# Redesigning a minibinder against a CipC-like antibiotic response protein

The target is a eukaryotic CipC-like antibiotic response protein.

Target sequence: MFDEHQDSYNQVYSEEEHEGHFSHELLAGGASFFAMKEWEKRQRSEGKEVDHAFAKEMIAGIAGGEIDKLVETKGLDYIDTERAKQEARDQIDRHYDNTYGNSDNWSPNNDSPYANY

Starting binder sequence: MSEEDRERLARALKKLGASPEDIELIMAFADEFSDDFLEFIEFFISLLEPYLEAEERHHHHHHHHHHERRRRRKRIIRILIKILEEFREENQ

Backbone model:
């Protein structure tokens, strides 16, 4: 059972709310969207199947680079970059499985979920 | 995105109560994604919808933390949906 006194203070000083937690989710969301589209475009041009775990790691790497670029170029001093990258990994994992989870591997022979190249 | 569209987006976000940090990020993505911006908004909304449904199951317990976090997420989801509606009509 929580201490009622501590519970009230913890609500106000939650790290998630104090550090602008939604801004991390939003940044991660944009980076994940960029990474999914960019990765998909590159992999279709290569024409090879890719293991899902490898695909997710490659997409996460692209998203991490995008986060680094945005924080640097836009001066997003309030962003914890490591937190944003972890959020992007979680978002990529969910979205990738929703998009490609019905196959054993990613295949360039499937229709692209992204219309704009 | 045209400068007119950027100004409309920024005004809509401000009117709907988005924080300055969120406005900054959304505007950066509007510039980066340009014609793909609405696709990004749909992508992001799809990630948020499961959170909204999970919190509604706990609605009967009015814990202070859950109630305020749920309100913030609902408000942001409503803002994003409103943005989609306004900019979809522009493509007509």

All structures and binding outcomes here are computed predictions rather than measurements.

## Mutant 1: D to I at position 36, F to L at position 44, L to Y at position 47

These changes are predicted to be very harmful, so the starting design remains the incumbent, the best so far. In that design, the binder's loop residue D36 forms a salt bridge with target K37. On binder helix 3, F44 rests against target F22, E25, L26 and G29, while L47 meets target Q91. The mutant cannot be placed reliably on the target. Losing a charge pair while reshaping the helix face may explain this, but no single change can be blamed.

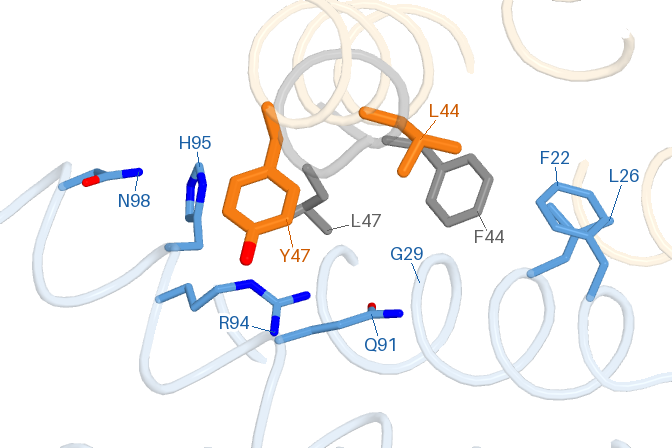
L to Y at position 47 and F to L at position 44 are overlaid on the earlier pose, with old side chains gray, new ones orange, and target residues including F22, L26 and Q91 blue. These views use one predicted model apiece and draw its polar contacts as dashes; the text goes by what most predictions agree on, which may be fewer bonds.

## Mutant 2: P to Q at position 50

Glutamine here is predicted to boost binding, and this mutant becomes the incumbent. Binder P50 has no steady partner, whereas Q50 hydrogen-bonds to target N98, and neighboring binder Y51 now leans on target Q91 and R94. Proline lacks the backbone NH that helices use for hydrogen bonding, so replacing it may also help helix 3 settle against the target.

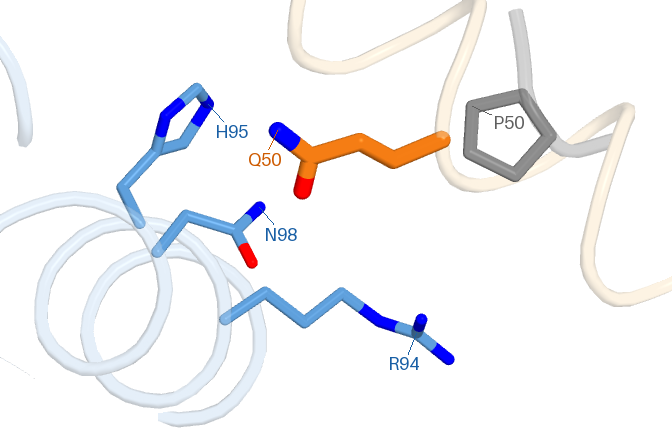
P to Q at position 50 is shown with target R94, H95 and N98.

## Mutant 3: E to Q at position 39

Swapping the acid for its amide is predicted to be harmless but no improvement, and it is not kept. On helix 3, binder E39 touches target F33 and Y117 and forms a salt bridge with target K37. Q39 keeps the contact with target F33 and hydrogen-bonds to the lysine instead, suggesting that a neutral polar partner can stand in for the charge.

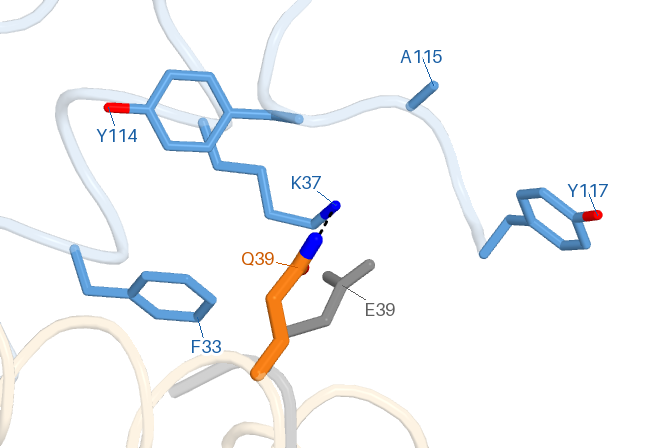
E to Q at position 39 appears beside target F33, K37 and Y117.

## Mutant 4: E to I at position 39, F to S at position 43, Y to E at position 51

This mutant is expected to be a weaker binder and is dropped. Binder I39 still touches target F33 but cannot pair with target K37. The binder's F43 ring lies against target S32, F33 and H95, a patch that the small serine hardly reaches. Binder E51 gains a salt bridge to target R94 but gives up the tyrosine's contacts with target E87 and Q91. The new charge pair apparently cannot offset the combined losses.

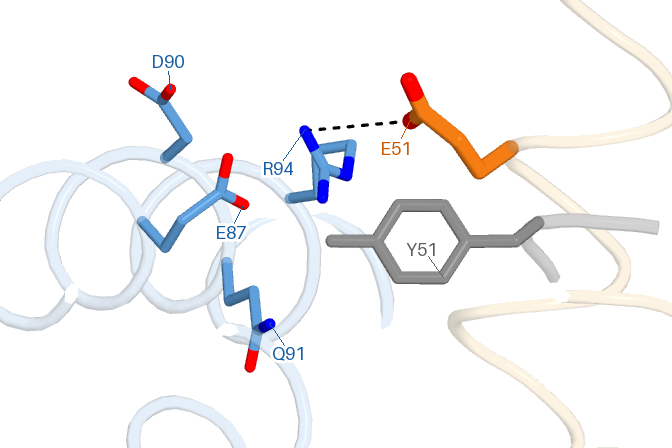
Y to E at position 51 is drawn with target E87, Q91 and R94.

## Mutant 5: F to I at position 33, S to M at position 46, Y to H at position 51

The calculation strongly disfavors this combination, and the incumbent stands. Binder F33, on helix 2, nestles against target G30, F33 and F34, where glycine's lack of a side chain leaves room for a ring. Branched isoleucine may fit there poorly, and histidine may not reproduce binder Y51's hydrogen bond to target E87. Binder S46 has no steady contact to lose. With no dependable modelled complex, the cause stays uncertain.

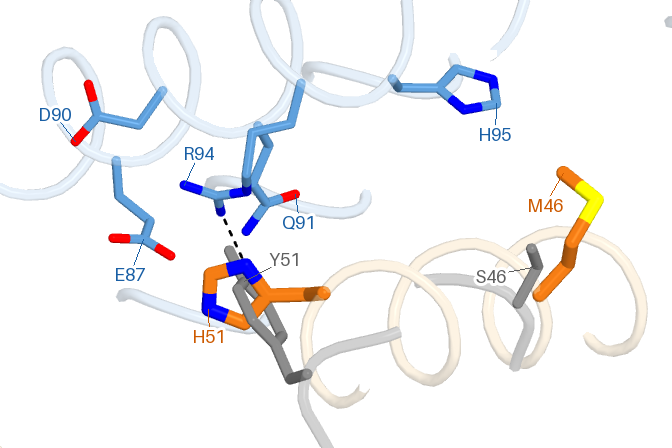
Y to H at position 51 and S to M at position 46 appear with target E87, Q91, R94 and H95.

## Mutant 6: E to Y at position 32

Tyrosine here is predicted to diminish binding sharply and is discarded. Binder E32, on helix 2, sits near target E66, so removing its negative charge might look attractive. Yet this change alone leaves no reliable binding arrangement. The ring may be too bulky, or the acid may offer something useful near target K69; the original contact does not explain the result.

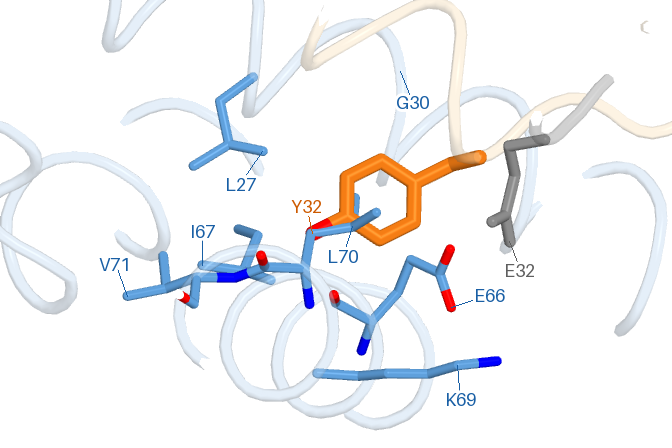
E to Y at position 32 is overlaid on the earlier pose near target E66, K69 and L70.

## Mutant 7: F to W at position 33, F to I at position 43, L to Q at position 47

Predicted binding is far weaker with these changes, and none is kept. They enlarge the ring against target G30 and F34, remove the ring against target S32 and H95, and put a polar group where leucine meets target Q91. No trustworthy complex emerges, plausibly because so much of the binder's nonpolar face changes shape at once.

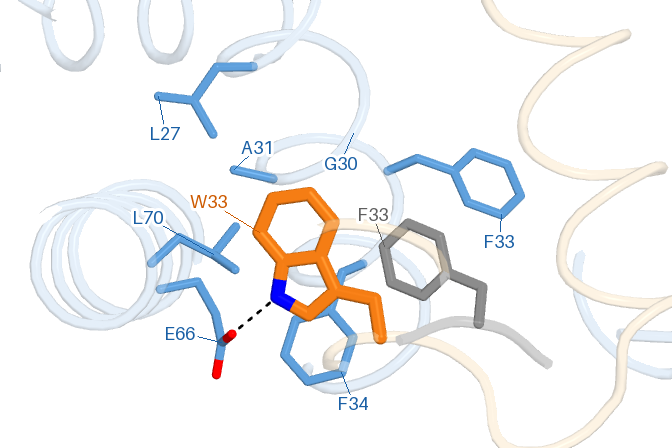
F to W at position 33 is shown with target G30, F33 and F34.

## Mutant 8: E to H at position 24

Histidine is predicted to be harmful here, so glutamate stays. Binder E24, on helix 2, only grazes target L76, and H24 likewise just brushes target K74 and L76. These faint contacts do not explain the loss, although removing a negative charge near a lysine could contribute.

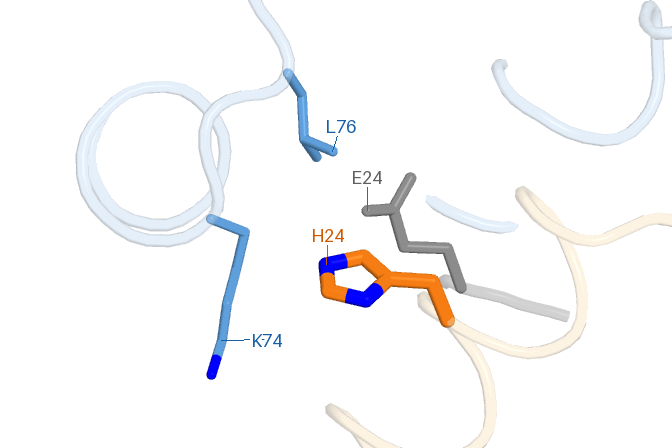
E to H at position 24 appears beside target K74 and L76.

## Mutant 9: F to Q at position 44, Y to K at position 51, R to L at position 72

This mutant is expected to be a much stronger binder, and all its changes pass into the new incumbent. Binder Q44 gives up phenylalanine's contacts with target F22 and E25, but stays against target L26 and G29 and adds a hydrogen bond to the L26 backbone. Binder K51 trades tyrosine's contacts for salt bridges with target E25 and E87. On helix 4, binder L72 loses arginine's contact with target F22.

Elsewhere, binder F43 now reaches target M36 and Y114, while binder Q50 loses its bond to target N98. A better match to the target's polar groups may underlie the gain, but the changes' separate contributions are unknown.

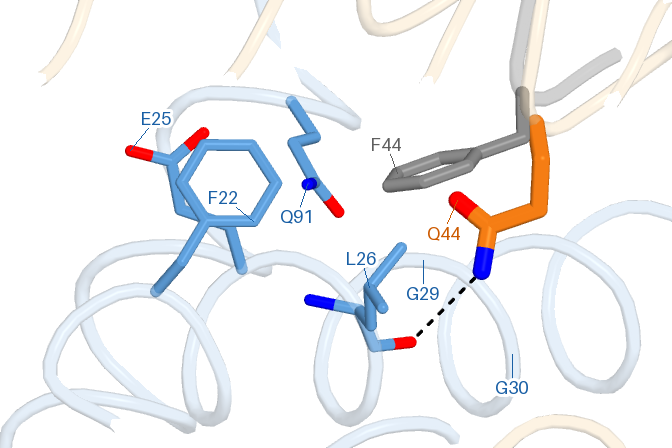
F to Q at position 44 is drawn with target F22, E25, L26 and G29.

## Mutant 10: E to W at position 21, L to H at position 25, E to V at position 39

Together these changes are predicted to be very harmful, and they are dropped. In the incumbent, binder E21 touches target Y78, and binder L25 sits among target L26, L27, L76 and I79, a greasy patch that probably suits polar histidine poorly. Valine cannot reproduce binder E39's salt bridge to target K37 or its hydrogen bond to the target A115 backbone. Either problem could explain why the mutant finds no convincing placement.

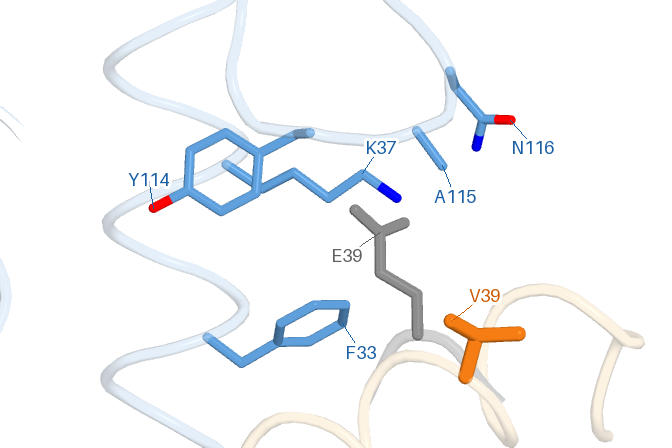
E to V at position 39 is overlaid on the earlier pose near target F33, K37 and A115.

## Mutant 11: F to W at position 40

The larger ring is predicted to diminish binding and is not adopted. Binder W40, on helix 3, covers target G30 and F33 just as F40 does. However, binder F29, E39 and Q50 lose their packing against target L26, A115 and H95, respectively. The extra bulk may wedge the surfaces apart.

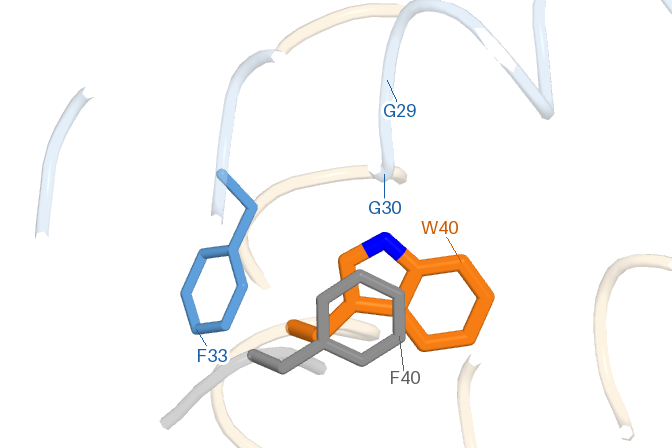
F to W at position 40 is shown with target G29, G30 and F33.

## Mutant 12: F to E at position 33, E to P at position 39, L to V at position 48

This set is strongly disfavored by the calculation, leaving the incumbent in place. No reliable complex is available to inspect, but binder E33 would bring a charge against target F33 and F34. Binder P39 would forfeit the salt bridge to target K37 and might disturb helix 3. Binder L48 only skims target E25, making its replacement a less obvious suspect.

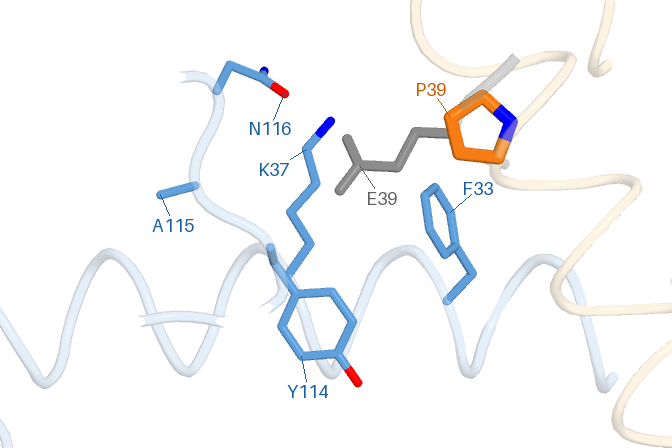
E to P at position 39 appears with target F33, K37 and A115.

## Mutant 13: F to L at position 29, F to Y at position 40, H to R at position 67

These changes are predicted to be helpful, and the mutant becomes the incumbent. On helix 2, binder L29 keeps the contact with target G30 but lets go of target L26 and L27. Binder Y40 still covers target G30 and F33, and binder position 67 has no steady partner before or after.

The gains appear elsewhere: binder E21 and D22 now touch target H21, and D22 hydrogen-bonds to the target F22 backbone. Meanwhile, binder K51 loses its bridge to target E87. The binder may be seating itself differently, though the local contacts do not reveal which change helps.

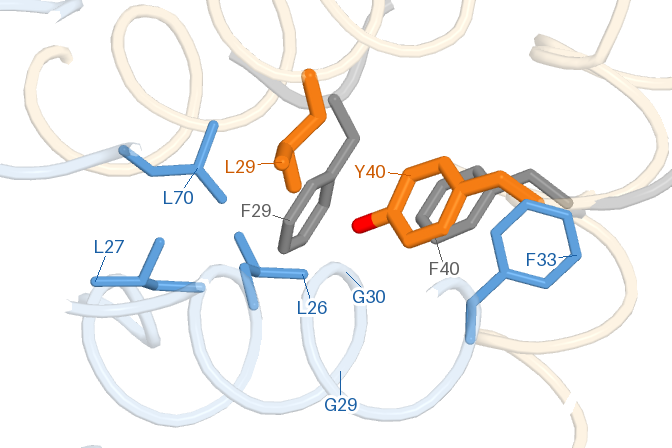
F to L at position 29 and F to Y at position 40 are drawn with target L26, L27, G30 and F33.

## Mutant 14: E to D at position 24, D to E at position 36, F to L at position 43

Predicted binding is much weaker, so these conservative changes are discarded. Binder E24 by now hydrogen-bonds to target Y78, which the shorter D24 scarcely reaches. Binder E36 still touches target F33 and K37 but lacks aspartate's salt bridge to K37 and hydrogen bond to target N116. Binder L43 retains target F33 and H95 while losing target S32, M36 and Y114. Preserving charge or hydrophobicity seems insufficient when reach and shape change.

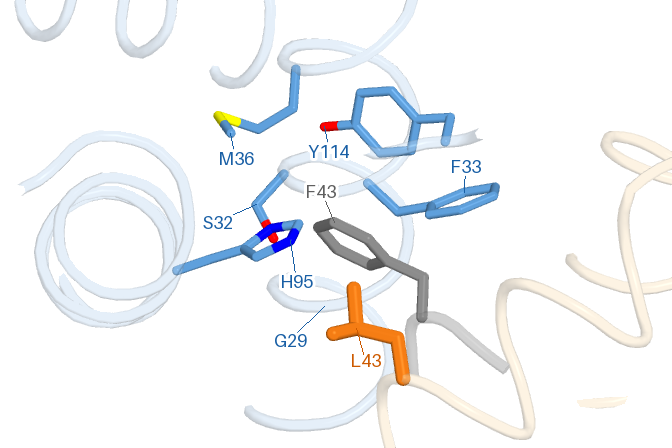
F to L at position 43 is shown with target S32, F33, M36, H95 and Y114.

## Mutant 15: A to S at position 28, L to N at position 48, R to Q at position 69

This mutant is expected to be a far weaker binder and is set aside. Binder S28 meets target K74 as alanine does, and binder position 48 remains at the fringe of target E25. The clearest difference is on helix 4. Binder R69, despite lying near target R83, forms a salt bridge with target E19, bonds to the backbone of target E19 and H21, and rests on target F22. The shorter, neutral Q69 holds none of these, making it the likeliest cause, though it is not tested alone.

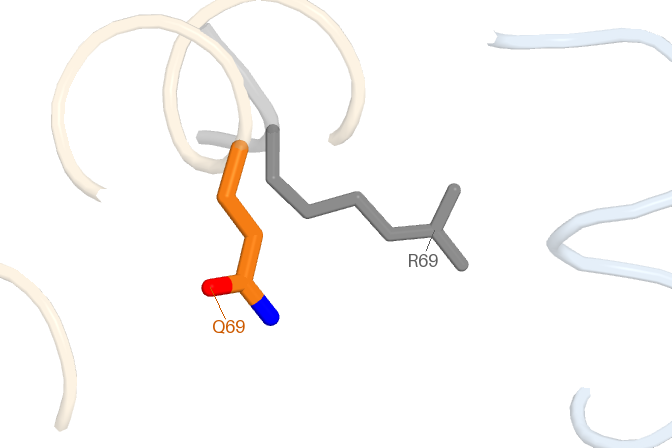
R to Q at position 69 is shown with the old binder overlaid on the new pose and no target residue near enough to draw.

## Mutant 16: E to F at position 39

Phenylalanine here is disfavored by the calculation, and the incumbent holds. Binder F39 lies against target F33 and Y117 but sacrifices the salt bridge to target K37 and the bond to the target A115 backbone. Given the earlier tolerance of glutamine, this position appears to prefer a hydrogen-bonding partner for the lysine over added nonpolar surface.

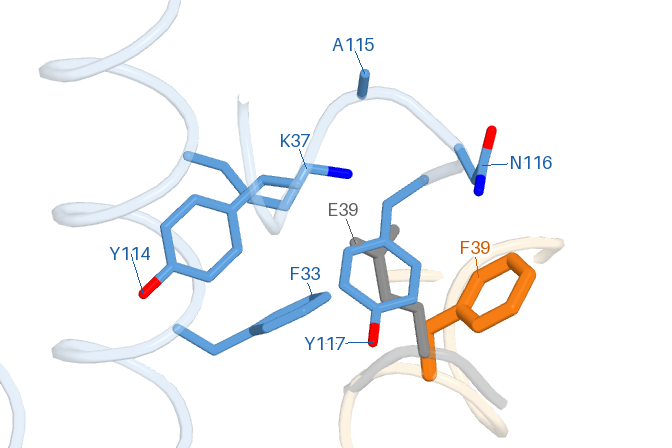
E to F at position 39 appears beside target F33, K37, A115 and Y117.

## Mutant 17: K to W at position 51

Tryptophan is predicted to diminish binding greatly, so lysine stays. In this incumbent, binder K51 has no steady salt bridge and lies near the like charge of target R94, which W51 only brushes. Farther away, binder E21 and D22 lose target H21 while gaining bonds to target Y78 and S23, respectively. The local contacts do not explain so large a loss; the ring may shift the binder, or lysine's attraction to nearby target acids may still matter.

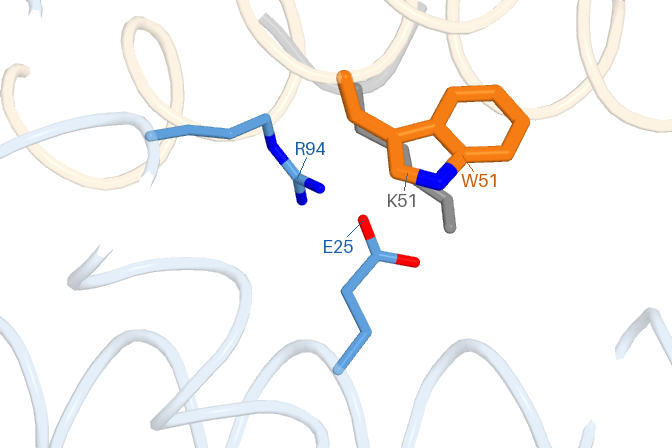
K to W at position 51 is drawn with target E25 and R94.

## Mutant 18: D to N at position 22, A to G at position 28, Q to M at position 44

This combination is predicted to be harmful and is not kept. Binder N22 hydrogen-bonds to target S23 but loses aspartate's contacts with target H21, F22 and L26. Binder G28 hardly reaches target K74, and glycine may loosen helix 2. Binder M44 keeps target L26 and G29 and adds target E25, apparently too little to compensate.

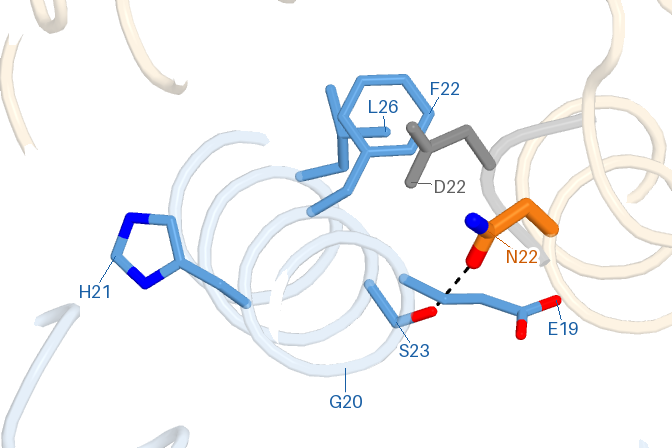
D to N at position 22 is shown with target H21, F22, S23 and L26.

## The final design

The best design is mutant 13, whose predicted binding is far stronger than the starting design's. It carries Q50 from mutant 2, then Q44, K51 and L72 from mutant 9, and its own L29, Y40 and R67.

Final binder sequence: MSEEDRERLARALKKLGASPEDIELIMALADEFSDDFLEYIEFQISLLEQKLEAEERHHHHHHHHHRERRRLRKRIIRILIKILEEFREENQ

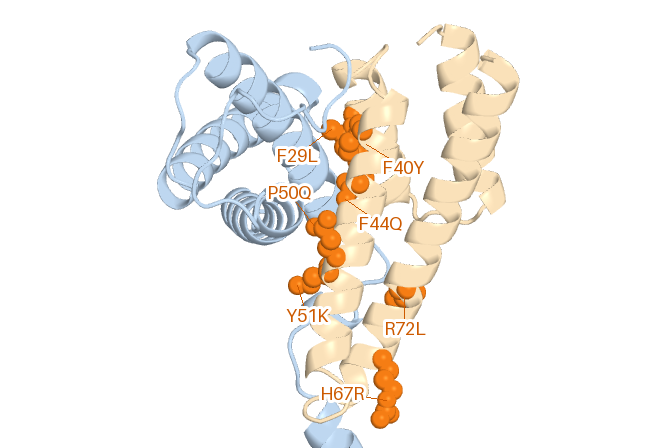
The final complex has the target in pale blue and the binder in pale orange, with side chains that differ from the start as orange spheres.

## What this target wants from a binder

The predictions favor a largely nonpolar face on binder helices 2 and 3, laid over target L26, L27, G29, G30, F33 and F34. On the binder, that means leucine at 25, phenylalanine at 33 and 43, and tyrosine or phenylalanine at 40. Leucine at 29 and glutamine at 44 also suit this face. Most of these preferences are inferred from combined changes.

Around that center, the predictions favor polar side chains of suitable reach: binder D22 at target H21 to S23, binder E24 at target Y78, and binder R69 at target E19. Target K37 is served by binder D36 and by glutamate or glutamine at 39. Single changes support glutamine over proline at binder position 50, lysine over tryptophan at 51, and keeping binder E32, which pairs with target K69 in the final model.

The predictions argue against tryptophan at binder position 40, tyrosine at 32, histidine at 24 and nonpolar residues at 39. Less directly, they disfavor shrinking the rings at 33 and 43. They also discourage replacing a charged residue with a bulky ring merely because a like charge lies nearby.